The target was an HNH domain-containing protein from Weeksellaceae.

Target sequence: MQNYYSTEFHDIRICNNCQFQTIQRFDDCCENPDQIIVNDASFFPNFRLYKQCRNCGGAKRNFPLKYTDDIEVRGEFDLEYFERWRNKVSFDKKIVYESVSHSNYLSSPLGKYHRYLESPEWKAKRKIVFERDENICQECKKKPAFHVHHLTYQNIFNEKLEDLISVCTQCHSMIHYQELMKKIEDLKNKK

Starting minibinder sequence: QLSAVDKLIELAEKAVEDFGDAPDADFLEFAIQRLEEAIDDDDDEAIEQIYNELRYAVRMRASQ

In silico complex, binder last:
Amino acid sequence: MQNYYSTEFHDIRICNNCQFQTIQRFDDCCENPDQIIVNDASFFPNFRLYKQCRNCGGAKRNFPLKYTDDIEVRGEFDLEYFERWRNKVSFDKKIVYESVSHSNYLSSPLGKYHRYLESPEWKAKRKIVFERDENICQECKKKPAFHVHHLTYQNIFNEKLEDLISVCTQCHSMIHYQELMKKIEDLKNKK
Amino acid sequence: QLSAVDKLIELAEKAVEDFGDAPDADFLEFAIQRLEEAIDDDDDEAIEQIYNELRYAVRMRASQ
Repeated sequence: MQNYYSTEFHDIRICNNCQFQTIQRFDDCCENPDQIIVNDASFFPNFRLYKQCRNCGGAKRNFPLKYTDDIEVRGEFDLEYFERWRNKVSFDKKIVYESVSHSNYLSSPLGKYHRYLESPEWKAKRKIVFERDENICQECKKKPAFHVHHLTYQNIFNEKLEDLISVCTQCHSMIHYQELMKKIEDLKNKK
Repeated sequence: QLSAVDKLIELAEKAVEDFGDAPDADFLEFAIQRLEEAIDDDDDEAIEQIYNELRYAVRMRASQ
């Protein structure tokens, strides 16, 4: 069974197993579309024809219709009505995407790892590693340790103690910055 | 999606410069390792997902 909710312009589906949310914009401009062909008078004397909904103002201005003898123009394009509709769609999209992004982050691997690092389980493991290392930085062997560094991320959430070392603030910053900058440089060079 | 990988690399570079020496920089290393693997595998779906995760994480940290 899949959970749903909707806003005025979007349908949001929620996976029951992983809680991942997907967003689908409704195809129609509103619940009760009533499209008529209108002419954009700002292009006078040339025709510029759109379909515009009489019930909401929605239109697709990027897809003008070609004039033919068969086309019955039934009104003038209402720019202000269109702009109100576009603003409502844009605001709805902003709210929906922010909400879904937050929820998807919380259920994502990165969000779960971030929460784990704040957990009592991780804090207890940090204490064990500091005690093993006698509170001394294992990189420089000179300064007090204040951080636990992962030698591998293979067993995150259930790390073996040999995967972890105590490091001082200076070594922690240097190791992370150097490793991350090297990875960034390698990625740039693969391009 | 002409620059999806380029956008993600640029985002990762900014994040490392801004937060690479922070106490919780491990999340950046985890994210960048996942990115490296996704690029090596040509997994465009994973690249997009990692971009969204990292972008969100960076915005949350910047607001602290």

Every structure and outcome described here reflects how a prediction model saw the interface, and none was measured in a laboratory.

The first candidate had glutamine in place of Val5 and glycine in place of Ile9, both in the binder's first helix. Val5 had rested against target Lys191, and Ile9 against Leu187 and Lys188. Predicted binding was far weaker, and no reliable bound arrangement emerged. Glycine removes a hydrophobic side chain and tends to loosen helices, although its effect could not be separated from the glutamine's.

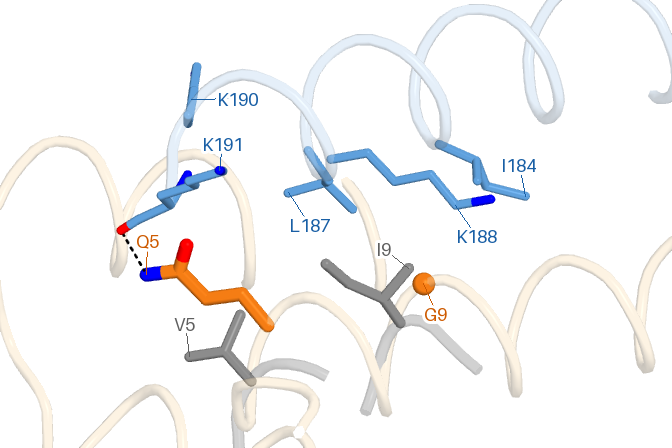
Glutamine and glycine in place of binder Val5 and Ile9 near target Leu187, Lys188 and Lys191, with old side chains gray, new ones orange and target residues blue. In every panel, a dashed line is a polar contact in that particular model; a bond that most other predictions lack is treated as absent in the text.

The next candidate put arginine in place of Glu13 and histidine in place of Arg34. Glu13 had touched target Ile184 and formed a salt bridge with Lys188, while Arg34, in the second helix, lay against target Pro109. This design was predicted to bind much more weakly and could not be placed with confidence. Reversing the charge beside a lysine was a plausible cause, though neither mutation was tested alone.

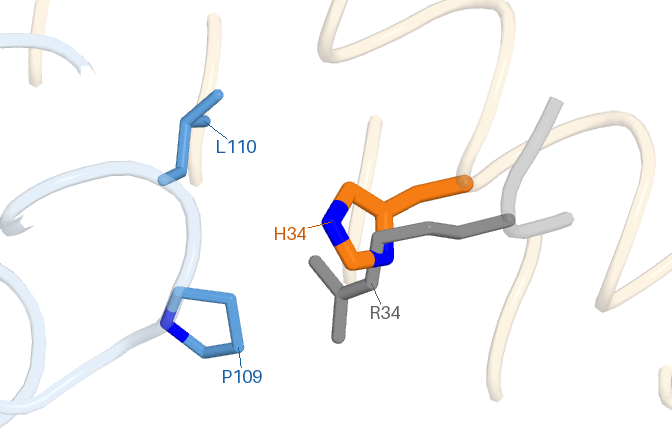
Histidine in place of binder Arg34, with target Pro109 and Leu110.

Valine in place of Ile32 trimmed a second-helix side chain that had leaned on target Lys183. Predicted binding was stronger, and this candidate became the baseline. Val32 met both Leu180 and Lys183 of the target. Elsewhere, binder Met60 gained contact with target Tyr105, while binder Ala25 eased away from target His176. The smaller side chain may have let the helices settle together more comfortably.

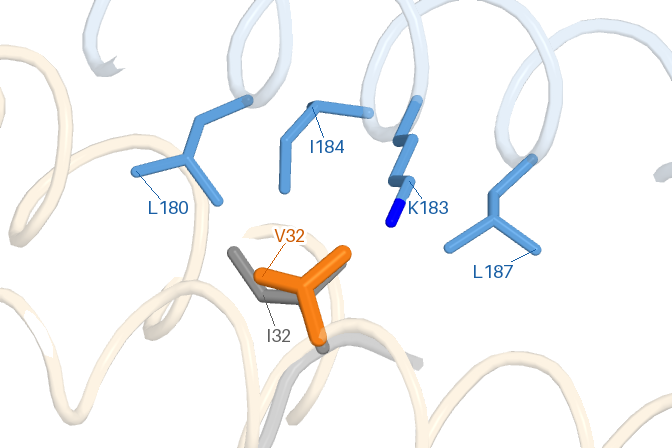
Valine in place of binder Ile32, with target Leu180, Lys183, Ile184 and Leu187.

In the third helix, aspartate was tried in place of Glu53, which had lain against target Ser108 and Leu110 and hydrogen-bonded to the backbone of Leu110. The candidate was predicted to bind far more weakly than the baseline. Asp53 kept only the packing against Leu110, and binder Met60 lost target Tyr105. The charge was unchanged, so the shorter reach was the likely problem.

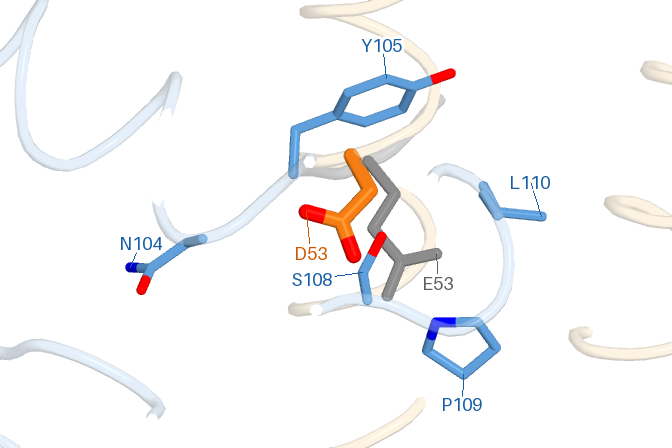
Aspartate in place of binder Glu53, with target Tyr105, Ser108 and Leu110.

Leucine in place of Ala22 came together with tyrosine in place of Gln33. In the second helix, Ala22 had grazed target His172, and Gln33 had rested on target Tyr153. Weaker binding was predicted. Leu22 found no lasting partner, Tyr33 stayed on Tyr153, and binder Asp26 and Phe30 gained packing against target Tyr113 and Tyr153, respectively. These contacts did not explain the decline.

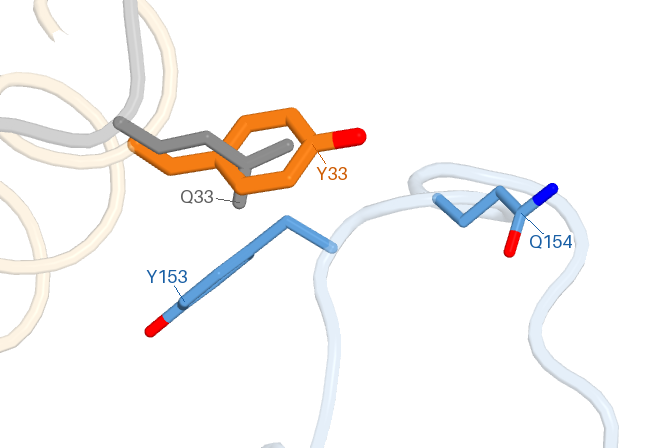
Tyrosine in place of binder Gln33, with target Tyr153 and Gln154.

Isoleucine in place of Val5 enlarged a residue that only brushed target Lys191 in the baseline. The design was predicted to bind more weakly. Ile5 made no persistent contact with the target, so the added bulk apparently bought nothing, although losing so faint a contact hardly accounted for the result.

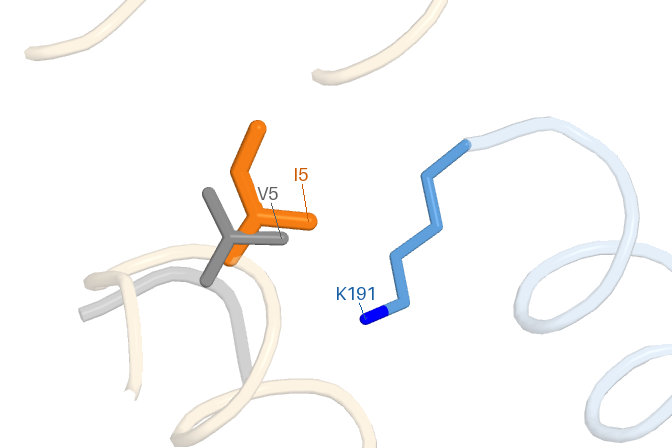
Isoleucine in place of binder Val5, with target Lys191.

Another candidate carried glutamate in place of Leu54, a third-helix residue in marginal contact with target Leu110. Predicted binding was much weaker, and the model found no dependable placement for the binder. Since the leucine had offered the target so little, it may have supported the binder's own hydrophobic packing, where a charge would be costly.

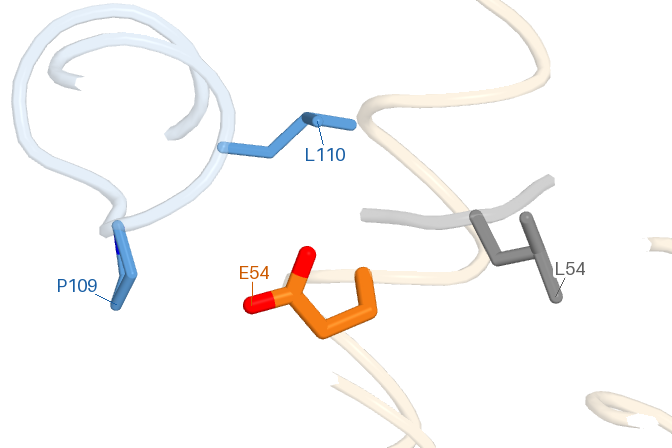
Glutamate in place of binder Leu54, with target Pro109 and Leu110.

Asparagine in place of Arg34 and methionine in place of Leu35 altered neighbors that had touched target Pro109 and Leu187, respectively. Together they made predicted binding weaker. Met35 still met Leu187, but Asn34 scarcely reached Pro109, and binder Glu53 lost its hydrogen bond to the target backbone. Arginine's long aliphatic stem may suit the proline ring better, though either mutation could have been responsible.

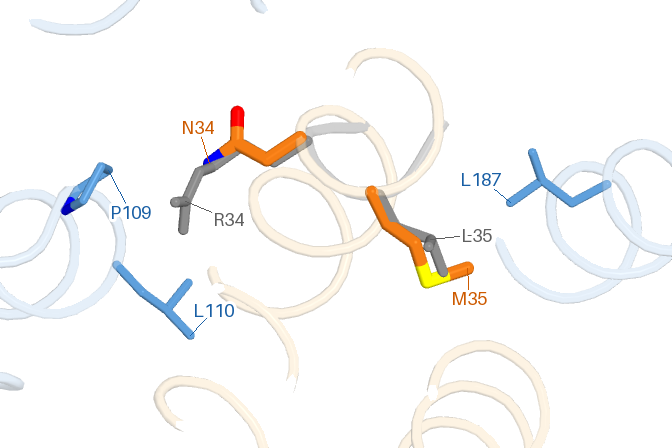
Asparagine and methionine in place of binder Arg34 and Leu35, with target Pro109, Leu110 and Leu187.

Serine in place of Glu29 was paired with asparagine in place of Gln33. Both original residues had packed against target Tyr153. Glu29 had also hydrogen-bonded to it, touched target His176 and Leu180, and sat near the like charge of Glu179. The candidate was predicted to bind more weakly. Both new residues still met Tyr153, Ser29 hydrogen-bonded to His176, and binder Glu36 gained a salt bridge with target Lys183. Those gains, and any relief of repulsion, apparently did not make up for the shorter side chains.

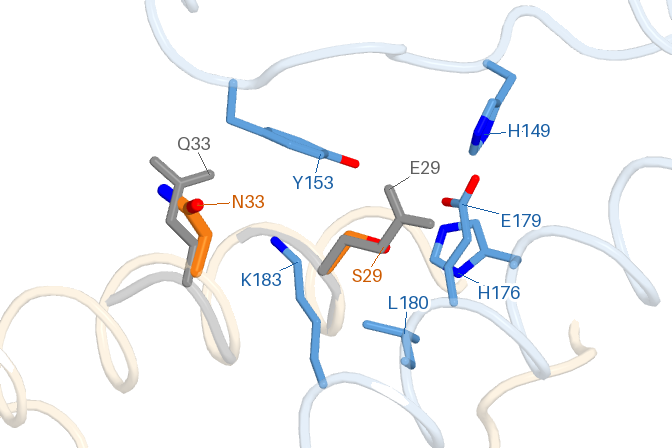
Serine and asparagine in place of binder Glu29 and Gln33, with target Tyr153, His176, Glu179 and Leu180.

Methionine in place of Glu53 returned to the residue that lay on target Ser108 and bonded to the backbone of Leu110. Far weaker binding was predicted, with no trustworthy pose. Methionine has comparable length but is a poor hydrogen-bond acceptor, which suggested that reach alone was insufficient.

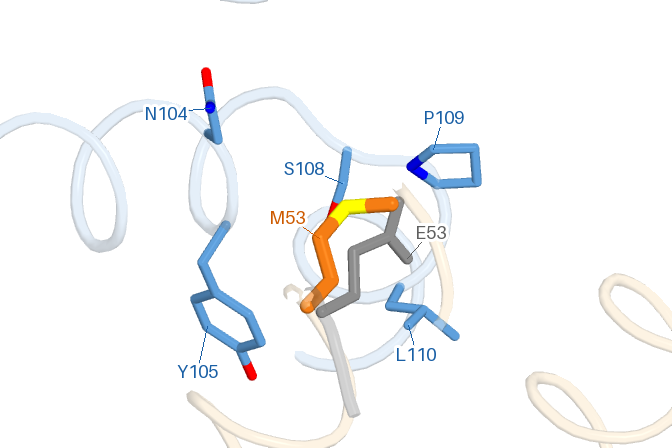
Methionine in place of binder Glu53, with target Ser108, Pro109 and Leu110.

Threonine was then put in place of Glu53, at the same contact with target Ser108 and Leu110. This candidate, too, was predicted to bind much more weakly. Thr53 touched only Ser108. Binder Ala25 and Gln49 picked up target His176 and Phe20, while binder Asp21 and Leu35 lost target Ser173 and Leu187. A short polar side chain probably could not span the gap to the Leu110 backbone, leaving the binder free to shift.

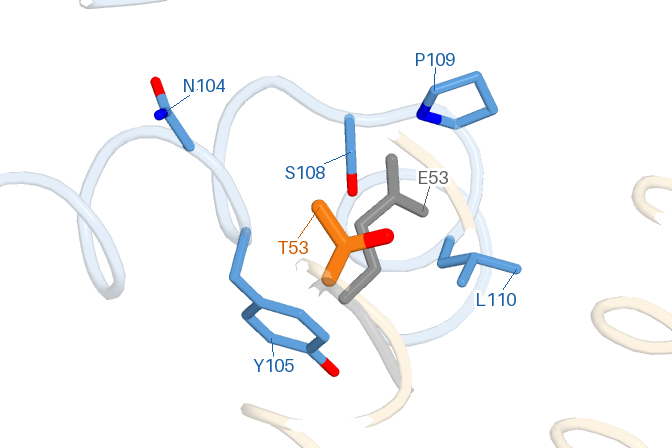
Threonine in place of binder Glu53, with target Ser108, Pro109 and Leu110.

Glutamine in place of Ala25 lengthened a second-helix residue that had just skimmed target His176. Predicted binding became far weaker. Gln25 did pack against the histidine, but binder Asp21 lost its packing and backbone hydrogen bond with target Ser173, and binder Glu53 lost its bond to target Leu110. The larger side chain may have wedged the surfaces out of register.

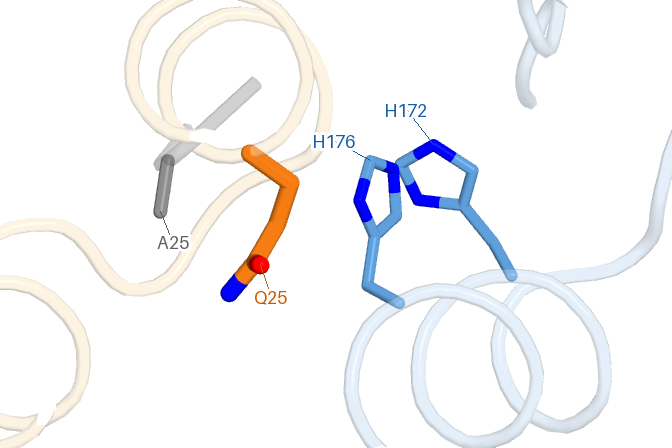
Glutamine in place of binder Ala25, with target His172 and His176.

One position along, glutamate was placed at the site of Asp26, which had lightly touched target Tyr113, Leu117, Val148, Tyr153, His172 and His176. The design was predicted to bind much more weakly, and its position on the target became uncertain. Such a ring of neighbors suggested a pocket with room for aspartate but not for an extra methylene group.

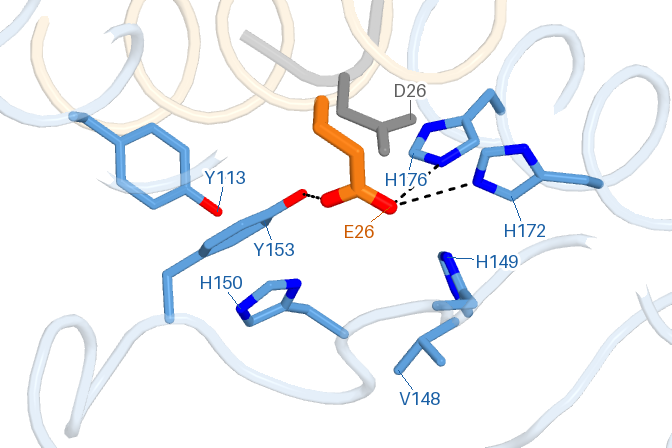
Glutamate in place of binder Asp26, with target Tyr113, His150, Tyr153 and His176.

Leucine in place of Phe27 changed a second-helix residue that had rested on target Leu110 and His114. The candidate was predicted to bind more tightly and became the baseline, retaining Val32. Leu27 kept both partners and added target Tyr113 and Leu117. Binder Ala12 and Ala25 gained target Ile184 and His176, binder Asp26 took over from Glu29 in hydrogen-bonding to target Tyr153, and binder Asp21 lost target Ser173. A branched aliphatic group probably nestled against this helix better than a flat ring.

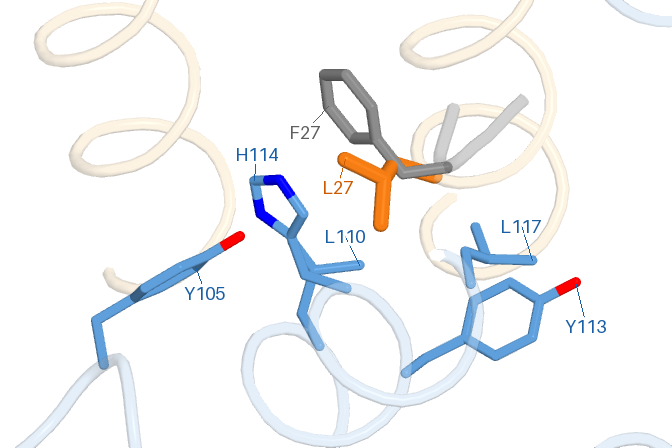
Leucine in place of binder Phe27, with target Leu110, Tyr113, His114 and Leu117.

Aspartate in place of Glu53 recurred on this baseline, where the glutamate still touched target Ser108 and bonded to the Leu110 backbone. Again, predicted binding was far weaker. Asp53 hydrogen-bonded to Ser108 and packed against target Tyr105 and Leu110, and binder Ala31 and Leu54 also met Leu110. However, binder Leu27 lost target Tyr113 and Leu117, and binder Asp26 lost its bond to target Tyr153. Accommodating the shorter acid seemed to pull the second helix out of place.

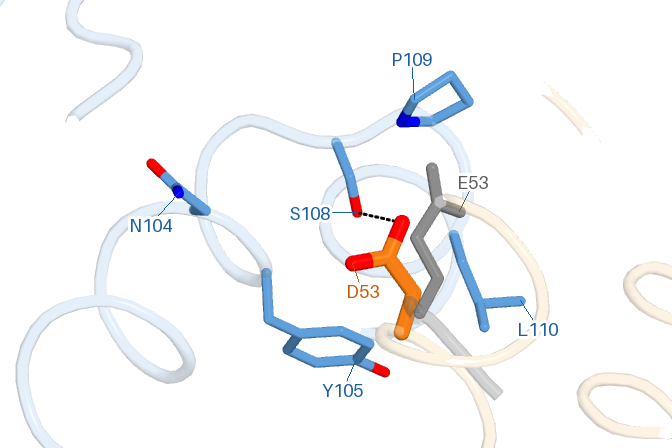
Aspartate in place of binder Glu53, with target Tyr105, Ser108 and Leu110.

Glutamine in place of Pro23 was combined with arginine in place of Asn52. Pro23, early in the second helix, had grazed target Leu117, while Asn52, in the third, had no consistent target partner. Stronger binding was predicted, and both mutations joined the baseline. Gln23 packed against Leu117 and hydrogen-bonded to target Glu118 and the backbone of His114, whereas Arg52 merely brushed target Phe20. Binder Ala22 gained target His147, and binder Ala12 lost target Ile184. Glutamine can donate hydrogen bonds that proline cannot, a plausible explanation, but its contribution was not isolated.

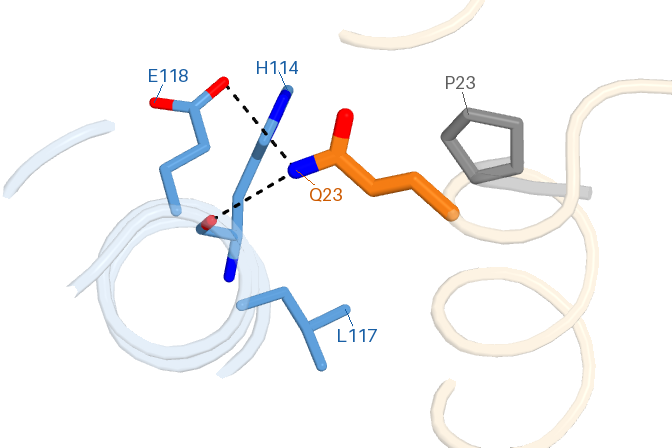
Glutamine in place of binder Pro23, with target His114, Leu117 and Glu118.

Histidine in place of Ala22 put a ring where a methyl group had met target His147. Predicted binding was about the same, and the alanine was kept. His22 lightly touched target His172, binder Ala12 regained target Ile184, and binder Gln23 lost its bond to target Glu118. These small changes may have offset one another.

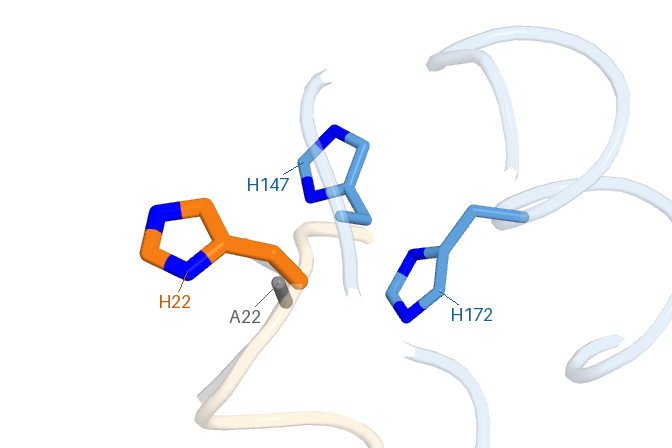
Histidine in place of binder Ala22, with target His147 and His172.

Glutamate in place of Asp6 extended a first-helix residue that had formed a salt bridge with target Lys191. The candidate was predicted to bind about as tightly as the baseline and was not carried forward. Glu6 had no stable target contact, and binder Ile9, Gln23 and Glu36 lost interactions with target Lys191, Glu118 and Lys183, respectively. The salt bridge, at the probably mobile end of the target chain, seemed to matter little.

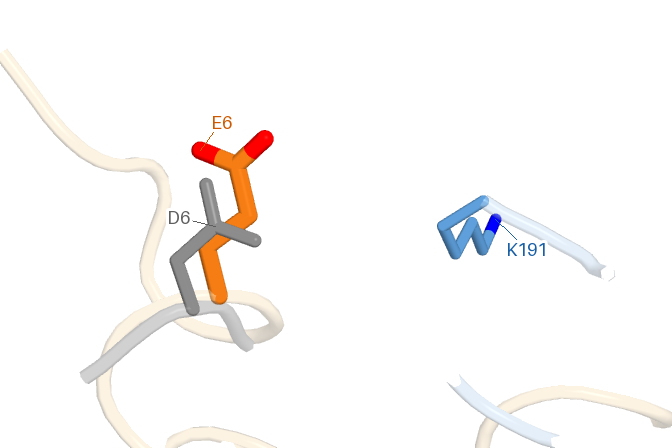
Glutamate in place of binder Asp6, with target Lys191.

The best design overall carried glutamine in place of Pro23, leucine in place of Phe27, valine in place of Ile32 and arginine in place of Asn52. Its interface was modelled with confidence, and it was predicted to bind far more tightly than the starting design.

Final sequence: QLSAVDKLIELAEKAVEDFGDAQDADLLEFAVQRLEEAIDDDDDEAIEQIYRELRYAVRMRASQ

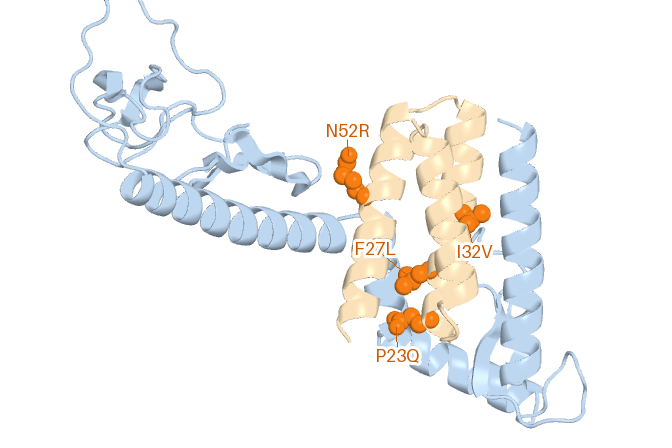
The final complex, with the target pale blue, the binder pale orange and the side chains that differ from the start as orange spheres.

Against this target, the predictions favored closely fitted hydrophobic side chains on two surfaces. Binder Leu27 and Phe30 covered the patch around target Leu110 and Tyr113, while binder Ile9, Val16, Leu28, Val32 and Leu35 lined the target helix running through Leu180 and Leu187. At positions 27 and 32, the smaller hydrophobic residue was preferred. Binder Tyr56, Ala57 and Met60 added packing on target Tyr105, although they were never varied.

Among the binder's polar groups, the predictions most clearly favored glutamate at 53, long enough to accept a hydrogen bond from the backbone of target Leu110, and aspartate at 26, beside target His150 and Tyr153. With less certainty, because the mutations came in pairs, they supported glutamine at 23 together with arginine at 52, glutamate at 13 opposite target Lys188, and the long polar side chains at 29, 33 and 34. They argued against shortening binder Glu53 or removing its carboxylate, enlarging Val5, Ala25 or Asp26, and putting an acid in place of Leu54, even though several of these residues had seemed hardly to touch the target.